# A minibinder against a Mesorhizobium DUF5615 protein

The starting design is a 70-residue minibinder that meets its target, a DUF5615 domain-containing protein from an unclassified Mesorhizobium, through helices and a short strand.

Target: MLKLMLDENISPALNKPLWEMQVDTTSTRDRNMLKAGDHEVWKVAQDEDRSVVTINYGDFERLARLTPRHAGLVIIPSGRGRDGQLKLIQSVVESVRAENAVLPSFRGRVFKISEDGTISVEQTPDPQAARVALRVVS

Starting design: QNPPEDKLYIKFSMKLIEGGDYRKIAEEAMKYMDVEDVLGILKWHAKFNPDIKKVLEELLKKYGYELVPQ

Structure prediction before any mutation:
């Protein structure tokens, strides 16, 4: 089951429609974390295997780059109302489910949605891929 | 689901982000993660943190590794 943590800039009214799509959704408001820093939000999200949904705040992008195998990050454009935010988040959920209907996952990836709704995906490097870059000195 | 290995990688990365004695943090992680995985995570952090880069260079030398050019 896909799991989300909605950051403070995402309407908490999205929880119900996302749950109706079988997406386990909570928010910083639900967790009494509105004054928490991005690092604390990110840590809770990782502990619970939740992808963070946010409006393009630089700290979450940095945290994702530094956390191999993270639970996922979804960045949507600012300036959208509740229904606009829902439409964009639904499009990412549908895209991920189309990739793998049995085990859909945000893991290790940053999903950026542009103003026109295009989804671009960046994969955070995996530590085992970095092993190929290491050689025992003989 | 989050395999146990992924949780250890995330935990180590979060400790590096929080900061502190990076050498000590890395060597503690080596007690329950493969040295090569610890070095791989350090390599990624070293791109953004010169103090971690120094620790990476020390540990590569200590454990007999070098970075292969890509």
């Amino acid at each position: 089951m896909l799991k989300l943590m909605l950051d403070e800039n995402i309407s908490p009214a999205l929880n119900k429609p996302l749950w109706e799509m079988q997406v386990d959704t909570t928010s910083t408001r639900d967790r009494n974390m509105l004054k928490a820093g991005d690092h604390e939000v990110w840590k809770v999200a990782q502990d619970e295997d939740r992808s963070v949904v946010t409006i393009n705040y630089g700290d979450f992008e940095r945290l994702a780059r530094l956390t191999p195998r993270h639970a996922g990050l979804v960045i949507i454009p600012s300036g959208r109302g509740r229904d606009g935010q829902l439409k964009l988040i639904q499009s990412v959920v549908e895209s991920v489910r189309a990739e793998n209907a049995v085990l859909p996952s945000f893991r290790g990836r940053v999903f950026k949605i542009s103003e026109d709704g295009t989804i671009s995906v960046e994969q955070t490097p995996d530590p085992q891929a970095a092993r190929v870059a290491l050689r025992v000195v003989s | 689901q989050n395999p146990p290995e992924d949780k250890l990688y995330i935990k180590f990365s979060m400790k590096l982000i929080e900061g502190g004695d990076y050498r000590k943090i890395a060597e503690e992680a080596m007690k329950y993660m493969d040295v090569e995985d610890v070095l791989g995570i350090l390599k990624w952090h070293a791109k953004f943190n010169p103090d971690i880069k120094k620790v990476l260079e020390e540990l590569l030398k200590k454990y007999g590794y070098e970075l292969v050019p890509q």

The binder's first helix lies across target His39 to Gln46 and Leu63 to His70. Its third helix reaches from target Arg65 and Leu66 to Pro127 and Arg131, and its tail pairs with the target backbone from Ala133 to Val137. All structures and binding changes described here come from computer prediction, and none has been measured.

## The first helix near target Arg69

The first step is Tyr9→Lys, at a binder ring that rests on target Arg69 and Pro127. The variant is predicted to be strongly affinity-lowering, and the complex can no longer be modelled with confidence. Lysine plausibly fails to replace the flat packing surface, and it brings a positive charge toward the arginine.

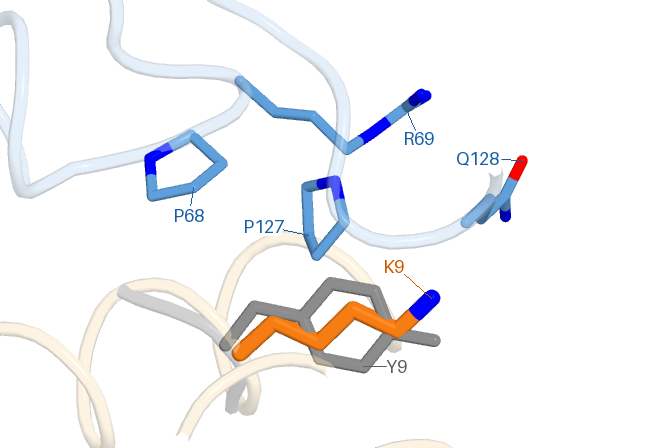
Tyr9→Lys near target Arg69 and Pro127, with the old side chain gray, the new one orange and target residues blue. In every panel, a dashed line is a polar contact in that particular model; some don't hold up in repeat predictions, and the text doesn't count them.

Ile10→Leu alters a binder side chain lying against target Gln46, Thr67, Arg69 and His70. The model suggests that it greatly hinders recognition. No reliable arrangement emerges, so there are no contacts to explain why moving a single branch matters so much.

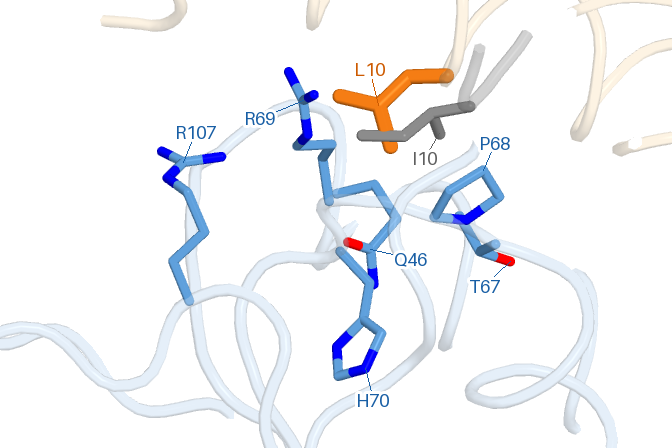
Ile10→Leu beside target Gln46, Thr67, Arg69 and His70.

Ile10→Arg replaces the same isoleucine with a long, charged side chain. It is a large predicted gain for binding, and is carried forward as the best design so far. The arginine keeps the old neighbors, adds target Ala71, hydrogen-bonds to the backbone of target Gln46 and Arg69, and forms a salt bridge with target Asp49. Binder Lys7 also engages that aspartate, while binder Glu5 and Asp34 lose salt bridges. Arginine probably succeeds because its stem packs while its tip reaches polar partners unavailable to isoleucine or leucine.

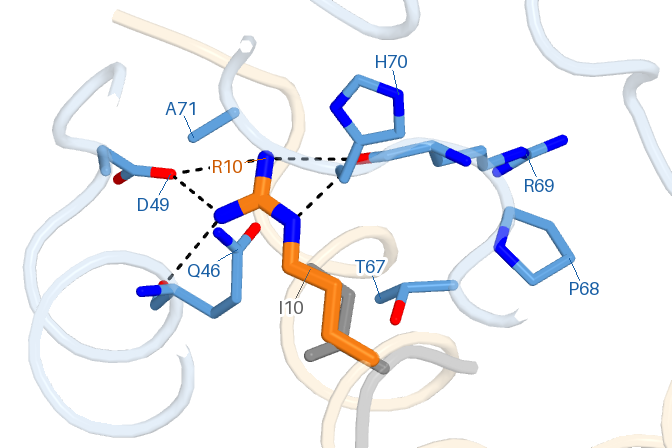
Ile10→Arg among target Gln46, Asp49, Arg69, His70 and Ala71.

## The paired strand

Glu66→Ala shortens a binder residue that packs against target Arg135 and Val137, holding the arginine through both a salt bridge and a backbone hydrogen bond. Predicted affinity stays about level with the best design so far. Only the backbone bond survives, which suggests that the side chain contributes little.

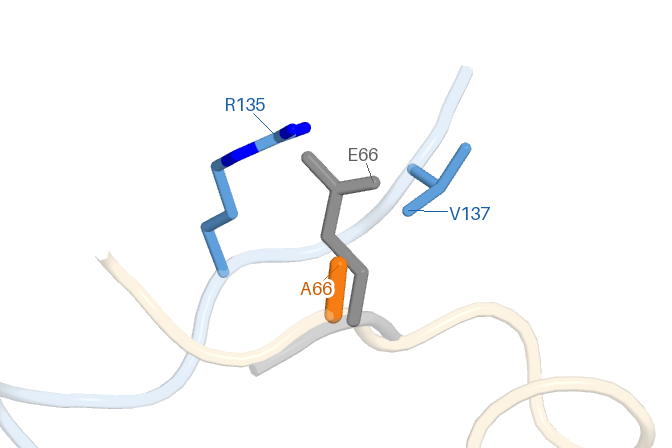
Glu66→Ala opposite target Arg135 and Val137.

Glu66→Asn exchanges the same glutamate for a neutral amide. Modelled against the target, it shows no appreciable change in affinity. Asparagine keeps the backbone bond and touches target Val137, again without the salt bridge. Strand pairing appears to matter more than charge here, and Glu66 stays.

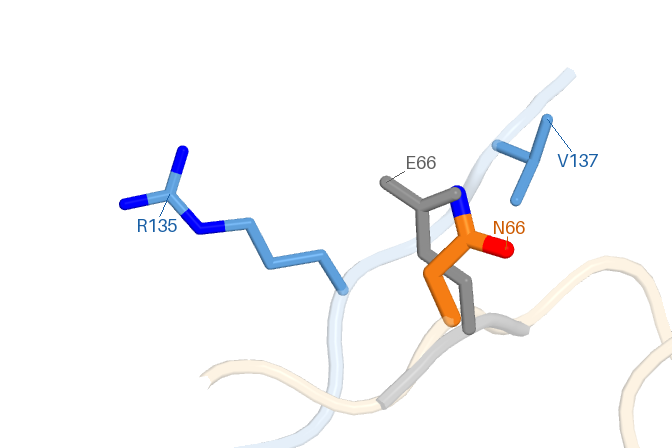
Glu66→Asn opposite target Arg135 and Val137.

## Around target Leu66 and Arg69

His45→Leu replaces a third-helix residue that touches target Leu66 and hydrogen-bonds to its backbone. The variant is predicted to be affinity-preserving and is not adopted. Leucine retains the packing but cannot make the bond, and binder Ser13 loses its own bond to the same residue. Nonpolar contact may be sufficient at this spot.

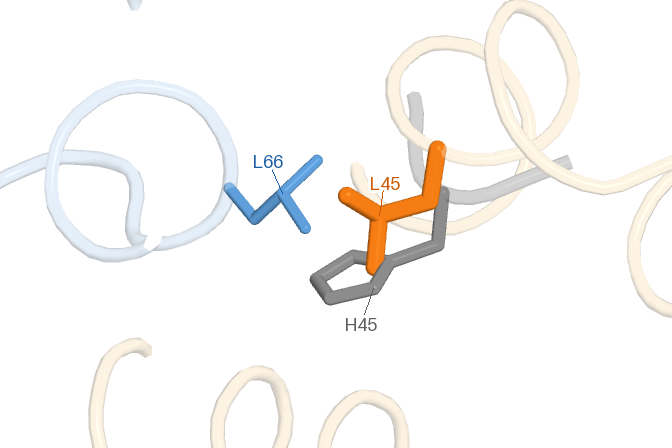
His45→Leu next to target Leu66.

Asp6→Thr removes a binder charge that pairs with target Arg69 and Arg107. The model suggests that this hinders recognition. Threonine still touches Arg69, but both salt bridges disappear, and binder Lys7 loses its links to target Asp47 and Asp49. Binder Glu5 picks up Arg69, while binder Arg10 now lies near the like charge of Arg107. The aspartate probably helps this crowd of positive groups sit together, and it is retained.

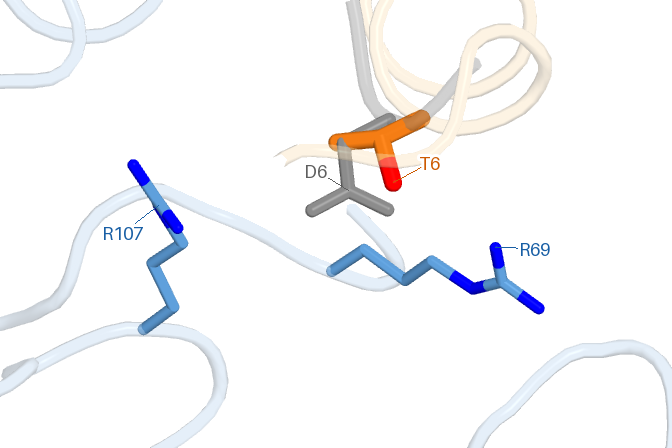
Asp6→Thr near target Arg69 and Arg107.

## The faces toward target Pro127 and His39

Ile41→Asn puts a polar group where the binder packs against target Pro127. The substitution is predicted to be binding-neutral. Asparagine only grazes the proline, and binder Ser13 loses its hydrogen bond to target Leu66, so neither contact seems essential.

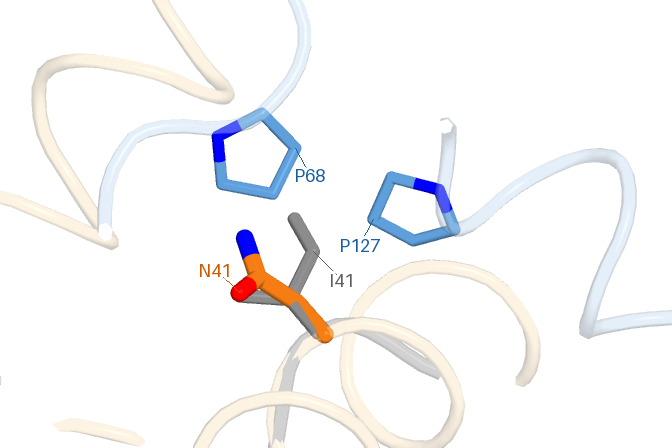
Ile41→Asn near target Pro68 and Pro127.

Glu18→Leu + Ile41→Tyr changes that isoleucine together with a glutamate that touches target His39 and pairs with target Lys43. Affinity is expected to stay about the same. Leucine keeps the His39 contact without the salt bridge, and tyrosine spans target Pro68 and Pro127. Binder Trp44 gains contact with Pro127 as binder Tyr9 loses it. Gains and losses may cancel, but the individual effects cannot be separated.

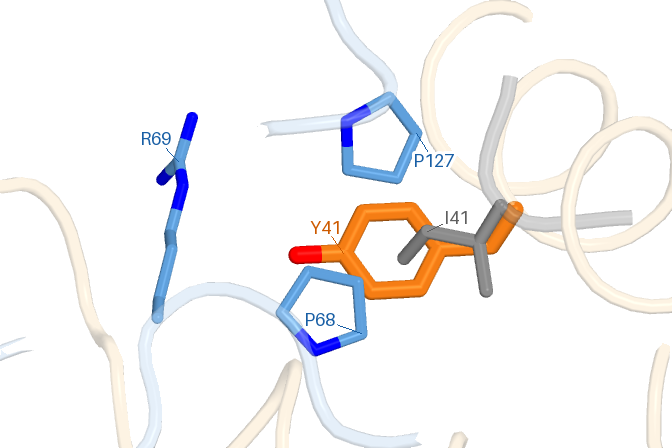
Ile41→Tyr near target Pro68, Arg69 and Pro127.

Ile41→Gln places a longer amide at the same contact with target Pro127. The modelled affinity is essentially unchanged. Glutamine only brushes target Pro68 and Pro127, and binder Tyr9 again leaves Pro127. Position 41 appears tolerant, and none of these variants displaces the best design so far.

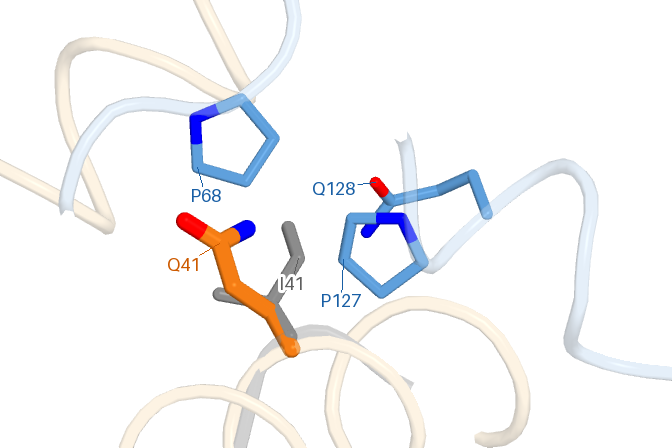
Ile41→Gln near target Pro68, Pro127 and Gln128.

## The leucine patch and the arginine cluster

Ile17→Ala + Phe48→Leu shrinks two binder side chains, the first packed against target Leu63 and Leu66, the second against target Arg65 and Leu66. The variant is predicted to be strongly affinity-lowering. Alanine scarcely reaches Leu63, and the new leucine lies against target Arg62 and Leu66. Binder Met14 and Glu18 leave target His39, and binder Trp44 loses its hydrogen bond to Arg65. Poorer coverage of the hydrophobic patch is a likely cause, though neither substitution can be singled out.

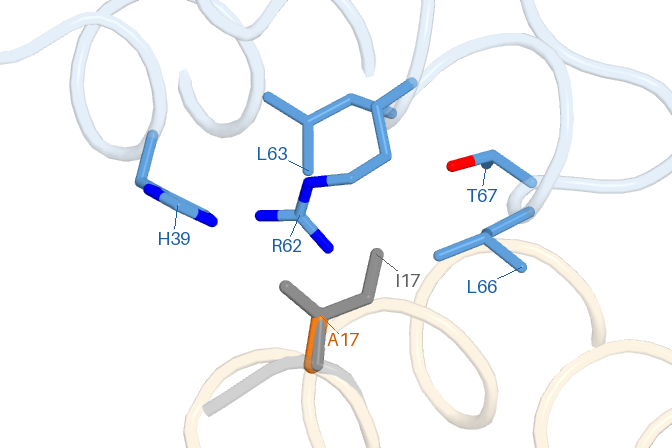
Ile17→Ala beside target Leu63 and Leu66.

Asp6→Lys + Arg10→Glu reverses two binder charges: the aspartate paired with target Arg69 and Arg107, and the arginine paired with target Asp49. The model suggests that recognition is severely hindered, and it finds no dependable placement for the binder. The pair's net charge is unchanged, but each new residue would presumably face like charges on the target. Their separate contributions are unknown.

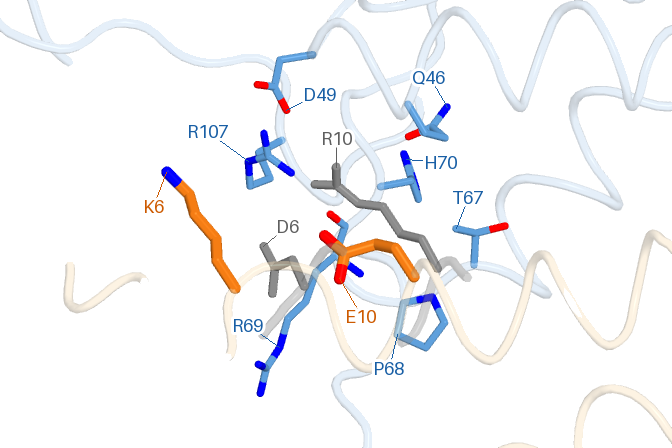
Asp6→Lys + Arg10→Glu near target Asp49, Arg69 and Arg107.

## Along the target's C-terminal segment

Lys43→Leu + Pro50→Lys replaces a binder lysine that skims target Ala133 and a fourth-helix proline with no persistent target contact. The pair is a predicted gain for binding and becomes the best design so far. The leucine only skims target Ala130 and Ala133, and Lys50 makes no lasting contact. Elsewhere, binder Leu39 meets target Leu134, and binder Gln70 packs against target Val132 and bonds to its backbone. The benefit may be indirect, through better seating of this segment, and cannot be assigned to either substitution.

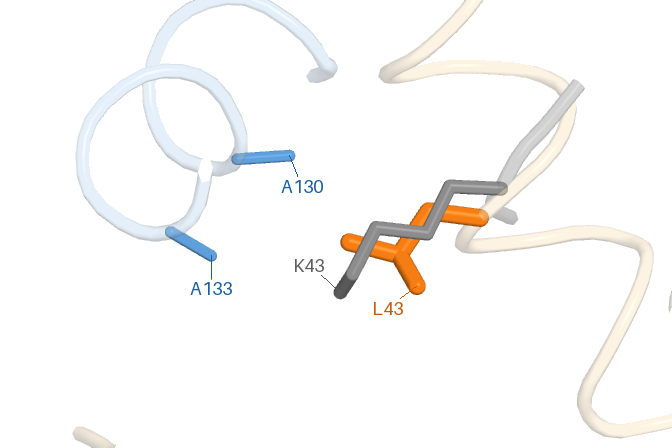
Lys43→Leu near target Ala130 and Ala133.

Val68→Ile enlarges a binder residue that touches target Ala133 and Arg135 and pairs with the Ala133 backbone. Predicted affinity hardly moves, so valine stays. Isoleucine keeps these contacts and adds target Leu134, suggesting that extra packing offers little at this point on the tail.

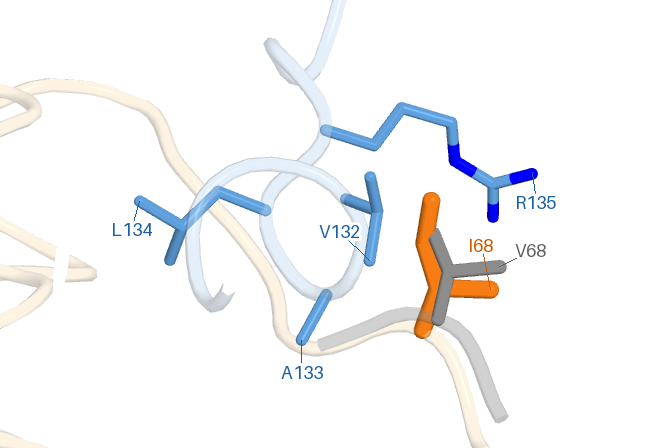
Val68→Ile alongside target Ala133, Leu134 and Arg135.

Gly40→Leu adds a side chain where the binder's third helix makes only faint contact with target Pro127, Ala130 and Leu134. Modelled against the target, the variant gains affinity, and it is carried forward. Leucine packs against all of these, along with target Gln128 and Arg131. Binder Asp37 trades its salt bridge with Arg131 for a hydrogen bond to Gln128, and binder Glu36 and Tyr65 take over from Leu39 against Leu134. The leucine probably fills space left empty by glycine, and may also steady the helix.

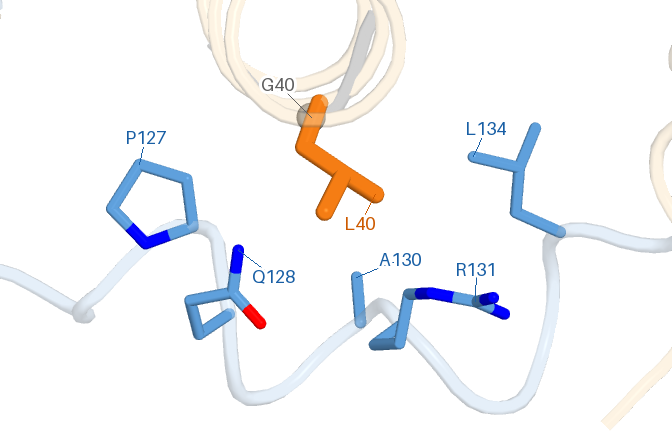
Gly40→Leu among target Pro127, Gln128, Ala130, Arg131 and Leu134.

Glu36→Ala trims a binder residue that forms a salt bridge with target Arg131 and touches target Leu134. The variant is predicted to be affinity-preserving and is not adopted. Alanine hardly reaches either partner, so this salt bridge seems dispensable.

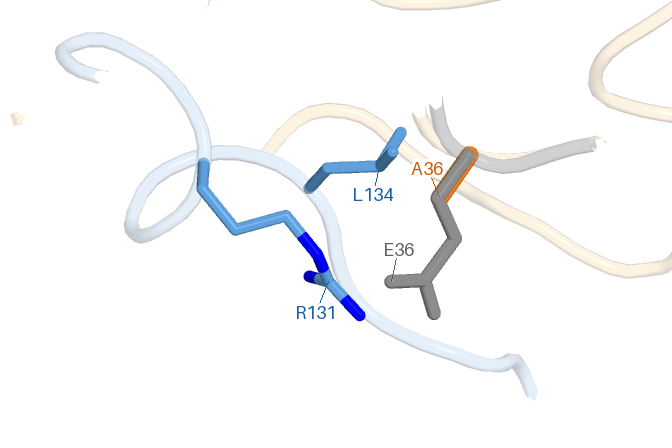
Glu36→Ala near target Arg131 and Leu134.

## The assembled interface

The best design overall carries Ile10→Arg + Gly40→Leu + Lys43→Leu + Pro50→Lys. It is predicted to bind far better than the starting design, with a confidently modelled interface.

Final design: QNPPEDKLYRKFSMKLIEGGDYRKIAEEAMKYMDVEDVLLILLWHAKFNKDIKKVLEELLKKYGYELVPQ

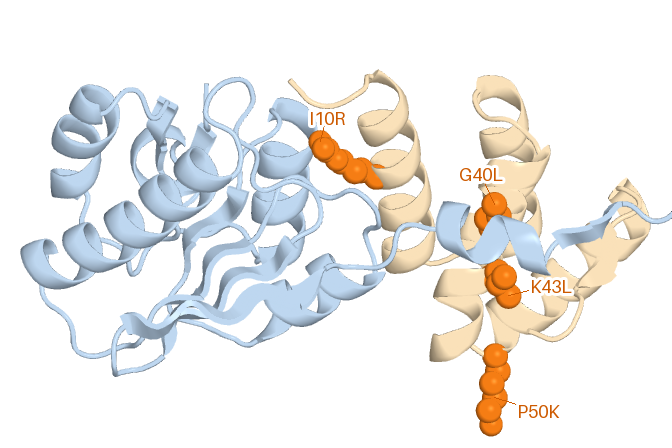
The final complex, with the target pale blue, the binder pale orange and the side chains that differ from the start as orange spheres.

The predictions favor a binder with arginine at position 10, reaching target Asp49 and nearby backbone, and an acid at position 6 facing target Arg69 and Arg107. They favor keeping Tyr9 against target Arg69 and Pro127, bulky hydrophobic residues at 17 and 48 over the target's leucine patch, and leucine at 40 between target Pro127 and Leu134. Binder Leu43 and Lys50 are supported only as a pair.

Binder positions 36, 41, 45, 66 and 68 tolerate the replacements tried, with the tail's backbone pairing preserved throughout. The predictions argue against lysine at 9, leucine at 10, removing the acid at 6, reversing the charges at 6 and 10 together, and shrinking 17 and 48 together.